# A helical minibinder against a putative pre-16S rRNA nuclease

A tryptophan marks this site on the target, a putative pre-16S rRNA nuclease from Gammaproteobacteria. It sits on a helix rich in glutamates, beside a set of strands and a loop carrying an isoleucine and a threonine. All structures and binding effects described here are computed, and none is measured.

Target sequence: MNNYFLLGIDYGQKKSGLAIGQSITKSCRPLKIIYNNLLDEIEATVLEWDIKIIIIGYPEYKKEGKIQKKIKLLSEEIKTRINNQIKIILHNEALTSEMAKSKFKEMRNKGLTKKKLSDYDDISASIILQSWVNENIID

Starting binder, 73 residues: SRELRARRRLLRDTIEEDEAQMASLREQAPEARRAGASGETLDRLEQRFDFYAENVVLLKELLERVERRLRAQ

Co-folded model of the target and the binder:
């Protein structure tokens, strides 16, 4: 198994979360919350870390809705603008706000973050990325 | 085994690579500050350094486990 970096994205219409991971350690951590110019920030991150794989959280509802269409559009925009050959995976993660809140509270109790509860999008991105890495990167 | 020795080599190489990145970032930070880099730019350099530093800790733990298993063979 080779060493490479991964980017996790928790897409939202008002704000999105980014997370970074390393394949050989399987370690994922929150990177930042993006309020504006999401595609620019993704491009900068991909170039800075030489990202090989992007994992975008994909909520699975009964029917495909507006958010899922925007996520698919984002995937195409990344390929067009940054690298047509970059690997983008839509990861079906049943992430609830309660799961993200629980992880956030755990991190605060251990002193791992001082962020307010309302600012957890990058933590959510790291949970999404960690889930994919644990399931798909085999030792 | 052959696989354990290959993993040991990969872990050692990755530690060396990540430590080289940390050294490079340590040199970049004062250069960027002298060039008038924004606080955001300096924060990104620190964030990258911290990420590699934490990974090196994890890599060394993984390497110790592999080395222990190799001694048991």
């Amino acid at each position: 198994m080779n060493n490479y970096f991964l980017l996790g994205i928790d897409y939202g219409q008002k704000k999105s979360g980014l997370a970074i991971g390393q394949s050989i350690t399987k370690s994922c951590r929150p990177l930042k919350i993006i309020y504006n110019n999401l595609l620019d920030e993704i491009e900068a991150t991909v170039l800075e870390w030489d990202i090989k794989i992007i994992i975008i959280g994909y909520p699975e509802y009964k029917k495909e809705g507006k958010i899922q269409k925007k996520i698919k559009l984002l995937s195409e925009e990344i390929k067009t603008r940054i690298n047509n050959q970059i690997k983008i995976i839509l990861h079906n993660e049943a992430l609830t706000s309660e799961m993200a809140k629980s992880k956030f509270k755990e991190m605060r109790n251990k002193g791992l973050t001082k962020k307010k509860l309302s600012d957890y999008d990058d933590i959510s991105a790291s949970i999404i990325l960690q889930s994919w890495v644990n399931e798909n990167i085999i030792d | 085994s052959r696989e354990l020795r290959a993993r040991r080599r990969l872990l050692r190489d990755t530690i060396e690579e990540d430590e080289a990145q940390m050294a490079s970032l340590r040199e970049q930070a004062p250069e960027a500050r002298r060039a008038g880099a924004s606080g955001e730019t300096l924060d990104r350099l620190e964030q990258r350094f911290d990420f590699y530093a934490e990974n090196v800790v994890l890599l060394k733990e993984l390497l110790e486990r592999v080395e222990r298993r190799l001694r048991a063979q």

The binder's second helix supplies most of the starting interface, with Phe51 lying between target Trp49 and the strands. Its first helix meets target Asn3, Gln22 and Ile24. Each step makes substitutions in the parent sequence, meaning the best binder found so far.

## The central face of helix 2

Step 1. The variant with Arg48→Asn and Asn55→Val is predicted to gain affinity for the target. Binder Arg48 forms a salt bridge with target Glu48 and rests against Trp49; the shorter asparagine still touches Trp49 but trades the bridge for a hydrogen bond. Binder Val55 keeps asparagine's packing against target Gln22 without its hydrogen bond. Elsewhere, binder Phe51 reaches target Ser27, while binder Leu11 and Asp18 lose their hold on target Ile24 and Gln22, respectively. This step alone cannot divide the credit, and both substitutions enter the parent sequence.

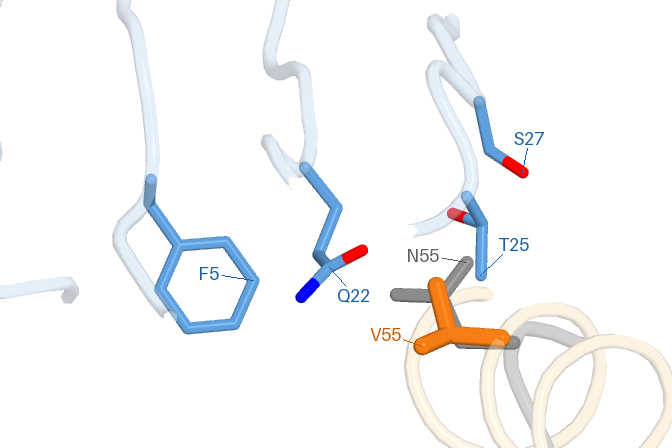
Asn55→Val near target Phe5, Gln22, Thr25 and Ser27, with the old side chain gray, the new one orange and target residues blue. Each close-up shows one of several predicted models, with close polar atoms joined by dashes; a bond that most other predictions lack is treated as absent in the text.

## Helix 1 and the target's loops

Step 2. If you make Leu10→Arg, predicted binding falls sharply. In the parent sequence, this leucine lies against target Met1 and Ile24, whereas the variant cannot be placed reliably on the target. A charged group probably suits these nonpolar neighbors poorly. Leu10 stays.

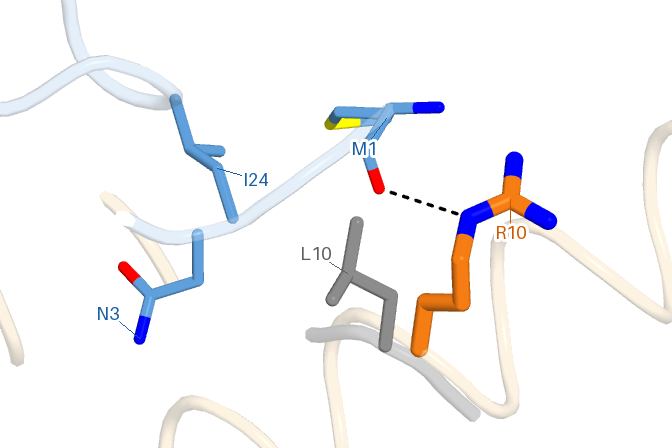
Leu10→Arg beside target Met1, Asn3 and Ile24.

Step 3. With Thr14→Gln and Asn48→Tyr, the binder is expected to bind far less tightly than the parent sequence. Thr14 sits against target Asn3 and Ile24, and Asn48, on helix 2, against target Glu48 and Trp49. Both replacements are larger, so crowding is plausible, but no dependable complex emerges to show it. Neither is kept.

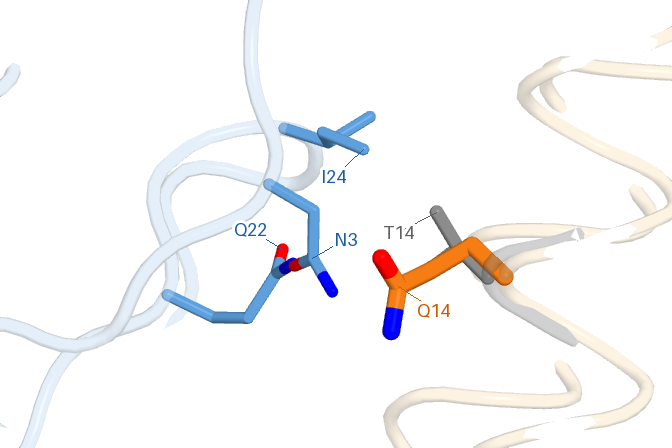
Thr14→Gln, with the variant overlaid on the earlier design's pose, near target Asn3, Gln22 and Ile24.

## Helix 2 over the strands

Step 4. The Tyr52→Phe variant is predicted to lose much of its affinity. The tyrosine contacts target Phe5 and Trp49, and removing just its hydroxyl leaves the binding geometry uncertain. The polar group may matter, although the contacts do not explain why. The parent sequence is unchanged.

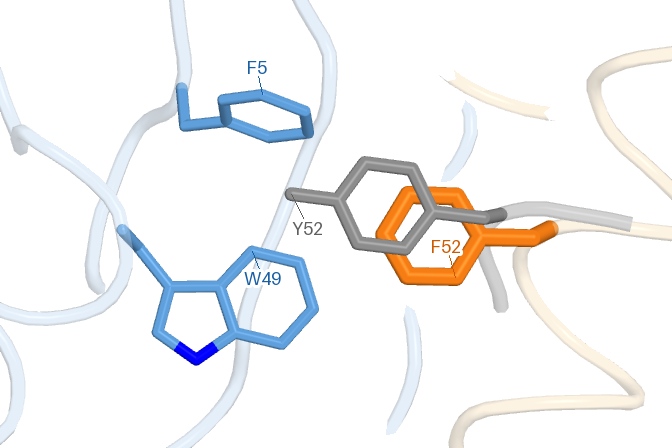
Tyr52→Phe next to target Phe5 and Trp49.

Step 5. Make Glu54→Arg, and computed binding goes down. The glutamate forms a salt bridge with target Arg29, so the substitution puts two positive charges together, the likely cause of the loss. Binder Asn48 gains a hydrogen bond to that same Arg29, and binder Phe51 loses contact with target Gln22. Glu54 is retained.

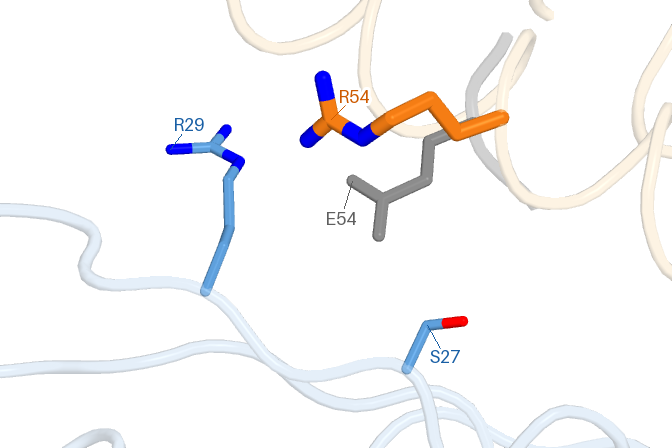
Glu54→Arg with target Ser27 and Arg29.

## Around the target's Ile24 loop

Step 6. The Leu10→Phe variant is modelled as binding much less tightly than the parent sequence. Phenylalanine preserves the nonpolar character that leucine offers target Met1 and Ile24, yet no convincing bound arrangement results. Together with the arginine result, this suggests that size and shape matter here. Leucine remains.

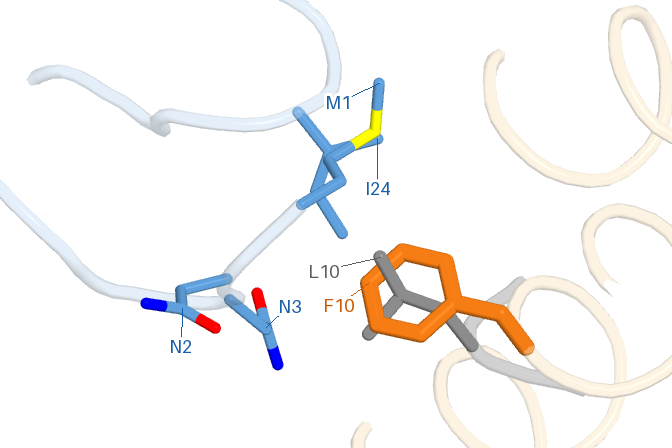
Leu10→Phe among target Met1, Asn2, Asn3 and Ile24.

Step 7. The Leu59→Met variant is expected to suffer a large loss of affinity. This helix 2 leucine covers target Ile24 and Thr25; with methionine, the binder's placement becomes unreliable. A branched side chain may fit the loop better than a flexible, unbranched one. The substitution is dropped.

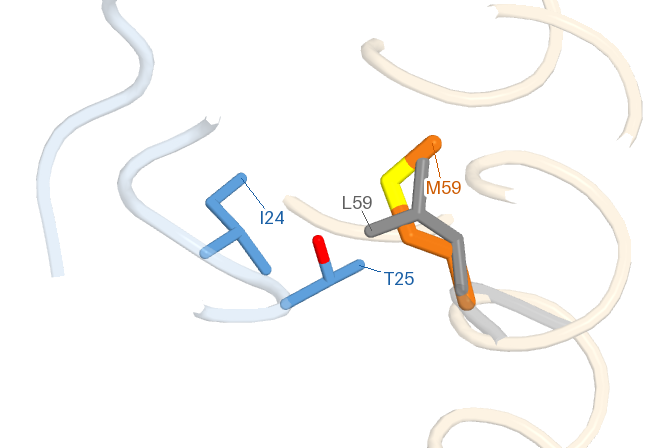
Leu59→Met beside target Ile24 and Thr25.

Step 8. If you make Leu11→Arg, predicted binding drops steeply. Leu11, on helix 1, only grazes target Ile24, so its direct contact hardly explains why the variant lacks a credible complex. It may instead support the packing of the binder's own helices, and it stays.

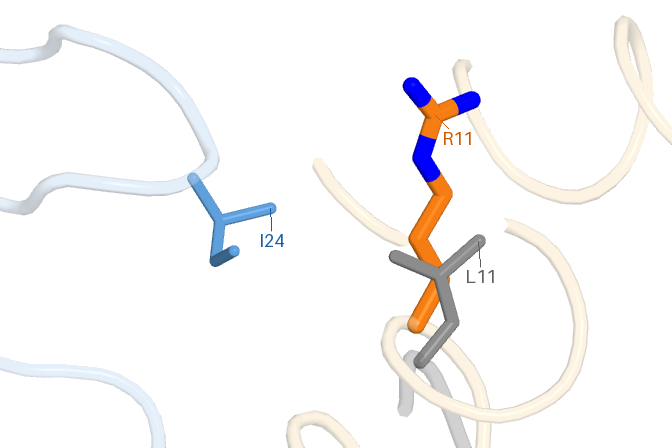
Leu11→Arg near target Ile24.

Step 9. With Leu62→Phe, the binder is predicted to hold the target far more weakly. Leu62, on helix 2, also makes only glancing contact with target Ile24, and the variant has no well-defined placement. The bulkier ring might disturb neighboring side chains, but the contacts leave this open. Leu62 is kept.

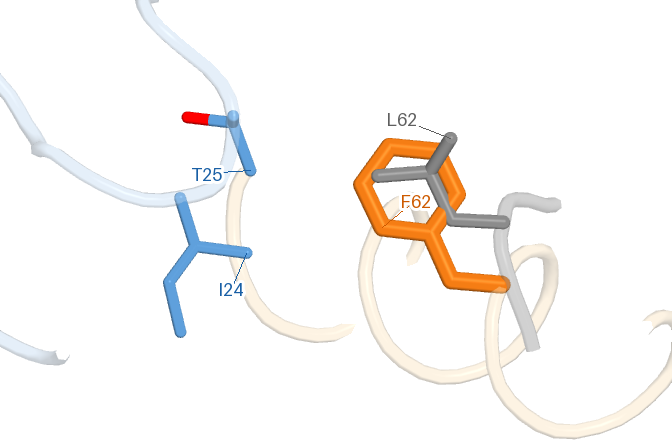
Leu62→Phe near target Ile24 and Thr25.

## From the strands to target Trp49

Step 10. The Val55→Tyr variant loses a great deal of computed affinity. Valine fits against target Gln22, while tyrosine yields no trustworthy complex. Since both valine and asparagine can be modelled at this interface, the ring is probably too large for the space. Valine stays.

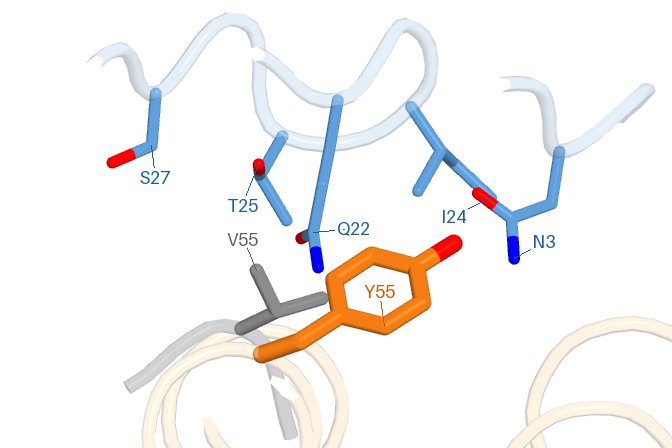
Val55→Tyr with target Asn3, Gln22, Ile24, Thr25 and Ser27.

Step 11. Make Phe51→Met and Glu54→Asp together, and predicted binding goes far down. Binder Phe51 nestles among target Phe5, Ile20, Gly21, Gln22, Ser27, Arg29 and Trp49. Methionine lacks its broad, flat surface, and aspartate has less reach than glutamate toward target Arg29. Either could account for the loss of a reliable binding geometry, and neither is adopted.

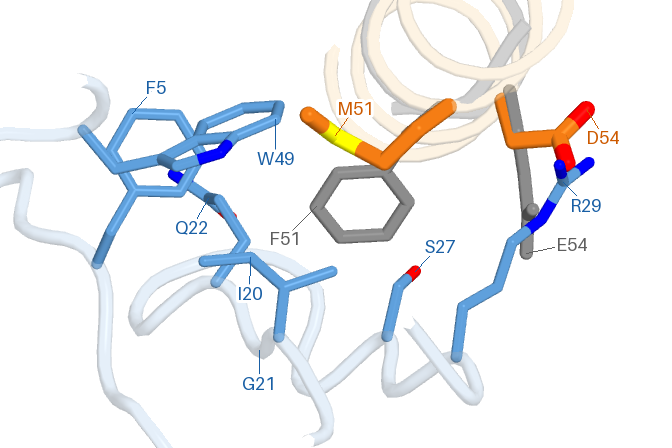
Phe51→Met and Glu54→Asp, overlaid on the earlier design's pose, with target residues including Phe5, Gln22, Arg29 and Trp49.

Step 12. The Asn48→Arg variant is expected to bind more tightly than the parent sequence. Asparagine hydrogen-bonds to target Glu48 and touches Trp49; the longer arginine lies against both and hydrogen-bonds to the Glu48 backbone, which plausibly helps. Salt bridges also appear from binder Glu40 to target Lys32 and from binder Arg44 to target Glu41.

Arg48 is carried forward. The parent sequence now differs from the start only by Asn55→Val, which isolates valine as favorable and suggests that step 1 gained despite its substitution at position 48.

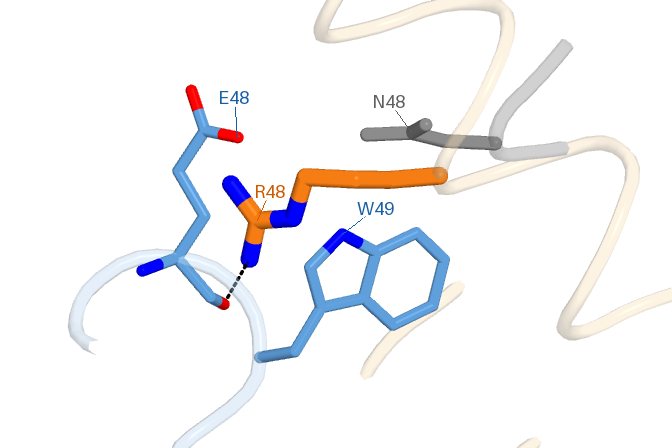
Asn48→Arg beside target Glu48 and Trp49.

Step 13. The variant with Arg48→Trp and Glu54→Asn is predicted to lose affinity heavily. It removes two charged side chains, one facing target Glu48 and Trp49, the other paired with target Arg29. Lost charge complementarity or the bulk of tryptophan could be responsible, but the substitutions come together and the modelled complex is too uncertain to read. Both are discarded.

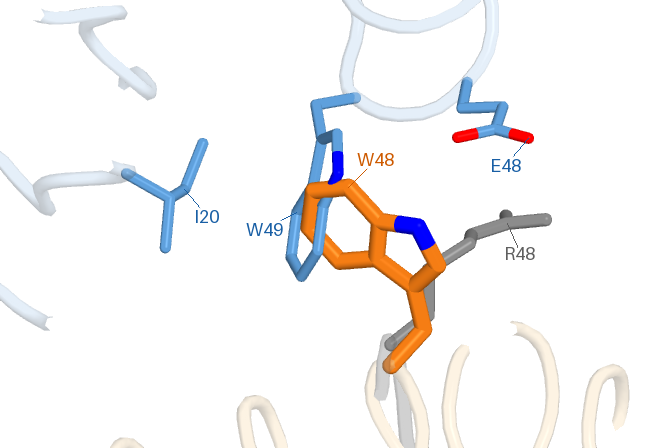
Arg48→Trp, overlaid on the earlier design's pose, near target Ile20, Glu48 and Trp49.

## The surface around target Asn3 and Gln22

Step 14. If you make Leu10→Val and Val55→Asn, computed binding declines sharply. Val10 still touches target Ile24, and binder Leu11 now packs there too. Binder Asn55 and Asp18 both regain hydrogen bonds to target Gln22. However, binder Thr14, Glu40 and Phe51 lose contact with target Ile24, Lys32 and Gln22, respectively.

Extra hydrogen bonds need not help, because polar groups must give up water to form them. Undoing the favorable Val55 probably contributes, though Val10 may share the cost. The parent sequence stands.

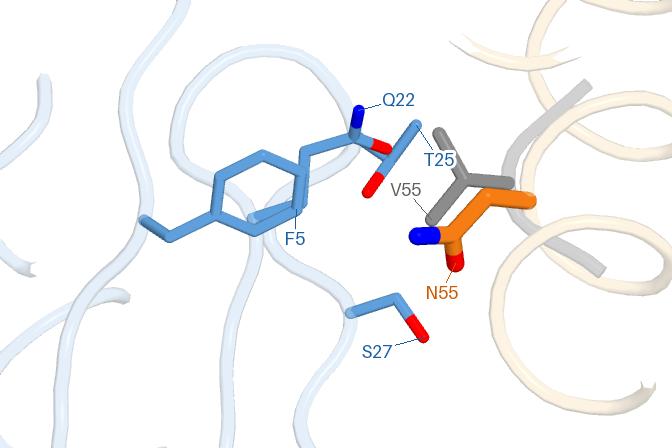
Val55→Asn near target Phe5, Gln22, Thr25 and Ser27.

Step 15. With Asp18→Thr, the binder is predicted to bind more tightly. Neither side chain makes a lasting contact with the target from this helix 1 position, so the contacts do not explain the gain. Removing a charge near the interface is one possible reason. Thr18 joins the parent sequence.

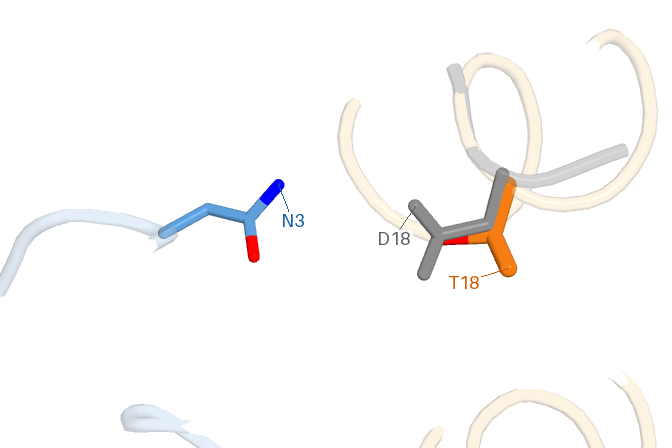
Asp18→Thr with target Asn3.

Step 16. The variant with Thr14→Ser and Tyr52→Asn is expected to gain affinity. Ser14 keeps threonine's contact with target Asn3 but not with Ile24, and Asn52 only brushes target Phe5 and Trp49, where tyrosine packs. Binder Glu17 gains a hydrogen bond to target Asn3. Meanwhile, binder Arg48 loses a salt bridge to target Glu48, and binder Glu54 a hydrogen bond to target Ser27.

These changes are mostly losses and do not readily explain the result, nor can either substitution take sole credit. They do show that position 52 can do without a ring in this setting; alongside step 4, that hints at a preference for a polar group. Both substitutions are kept.

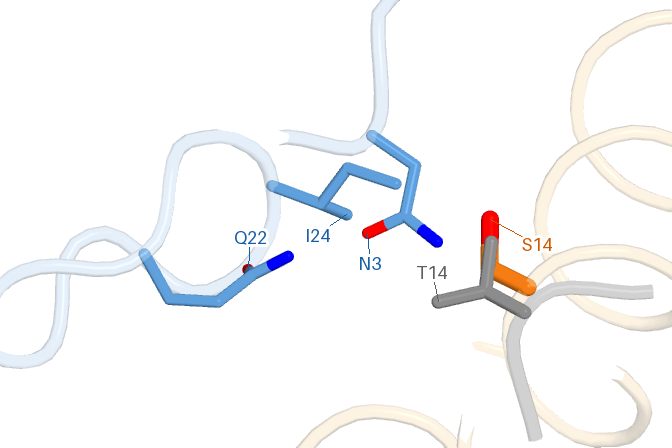
Thr14→Ser near target Asn3, Gln22 and Ile24.

## The whole interface

The best design comes from step 16 and carries Thr14→Ser, Asp18→Thr, Tyr52→Asn and Asn55→Val. Its predicted binding is far better than that of the starting binder.

Final sequence: SRELRARRRLLRDSIEETEAQMASLREQAPEARRAGASGETLDRLEQRFDFNAEVVVLLKELLERVERRLRAQ

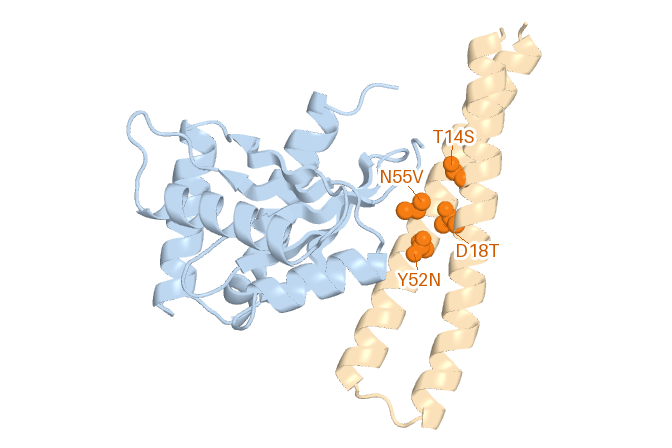
The final complex, with the target pale blue, the binder pale orange and side chains that differ from the start as orange spheres.

The predictions favor an interface centered on binder Phe51, between the target's strands and Trp49, with a compact, nonpolar Val55 against target Gln22. Binder leucines 10, 58 and 59 cover the target's Ile24–Thr25 loop. Around them, the favored design pairs binder Arg48 with target Glu48 and Trp49, and binder Glu54 with target Arg29. Binder Glu17, Glu40, Arg44 and Gln47 add polar contacts whose individual value is untested. Small, neutral polar residues do well at binder positions 14, 18 and 52, although Ser14 and Asn52 are supported only as a pair.

In the binder, the predictions argue against aromatic bulk at positions 10, 55 and 62, and against arginine at 10, 11 and 54. They also disfavor methionine at 59 and phenylalanine at 52, so even conservative substitutions deserve checking against this target.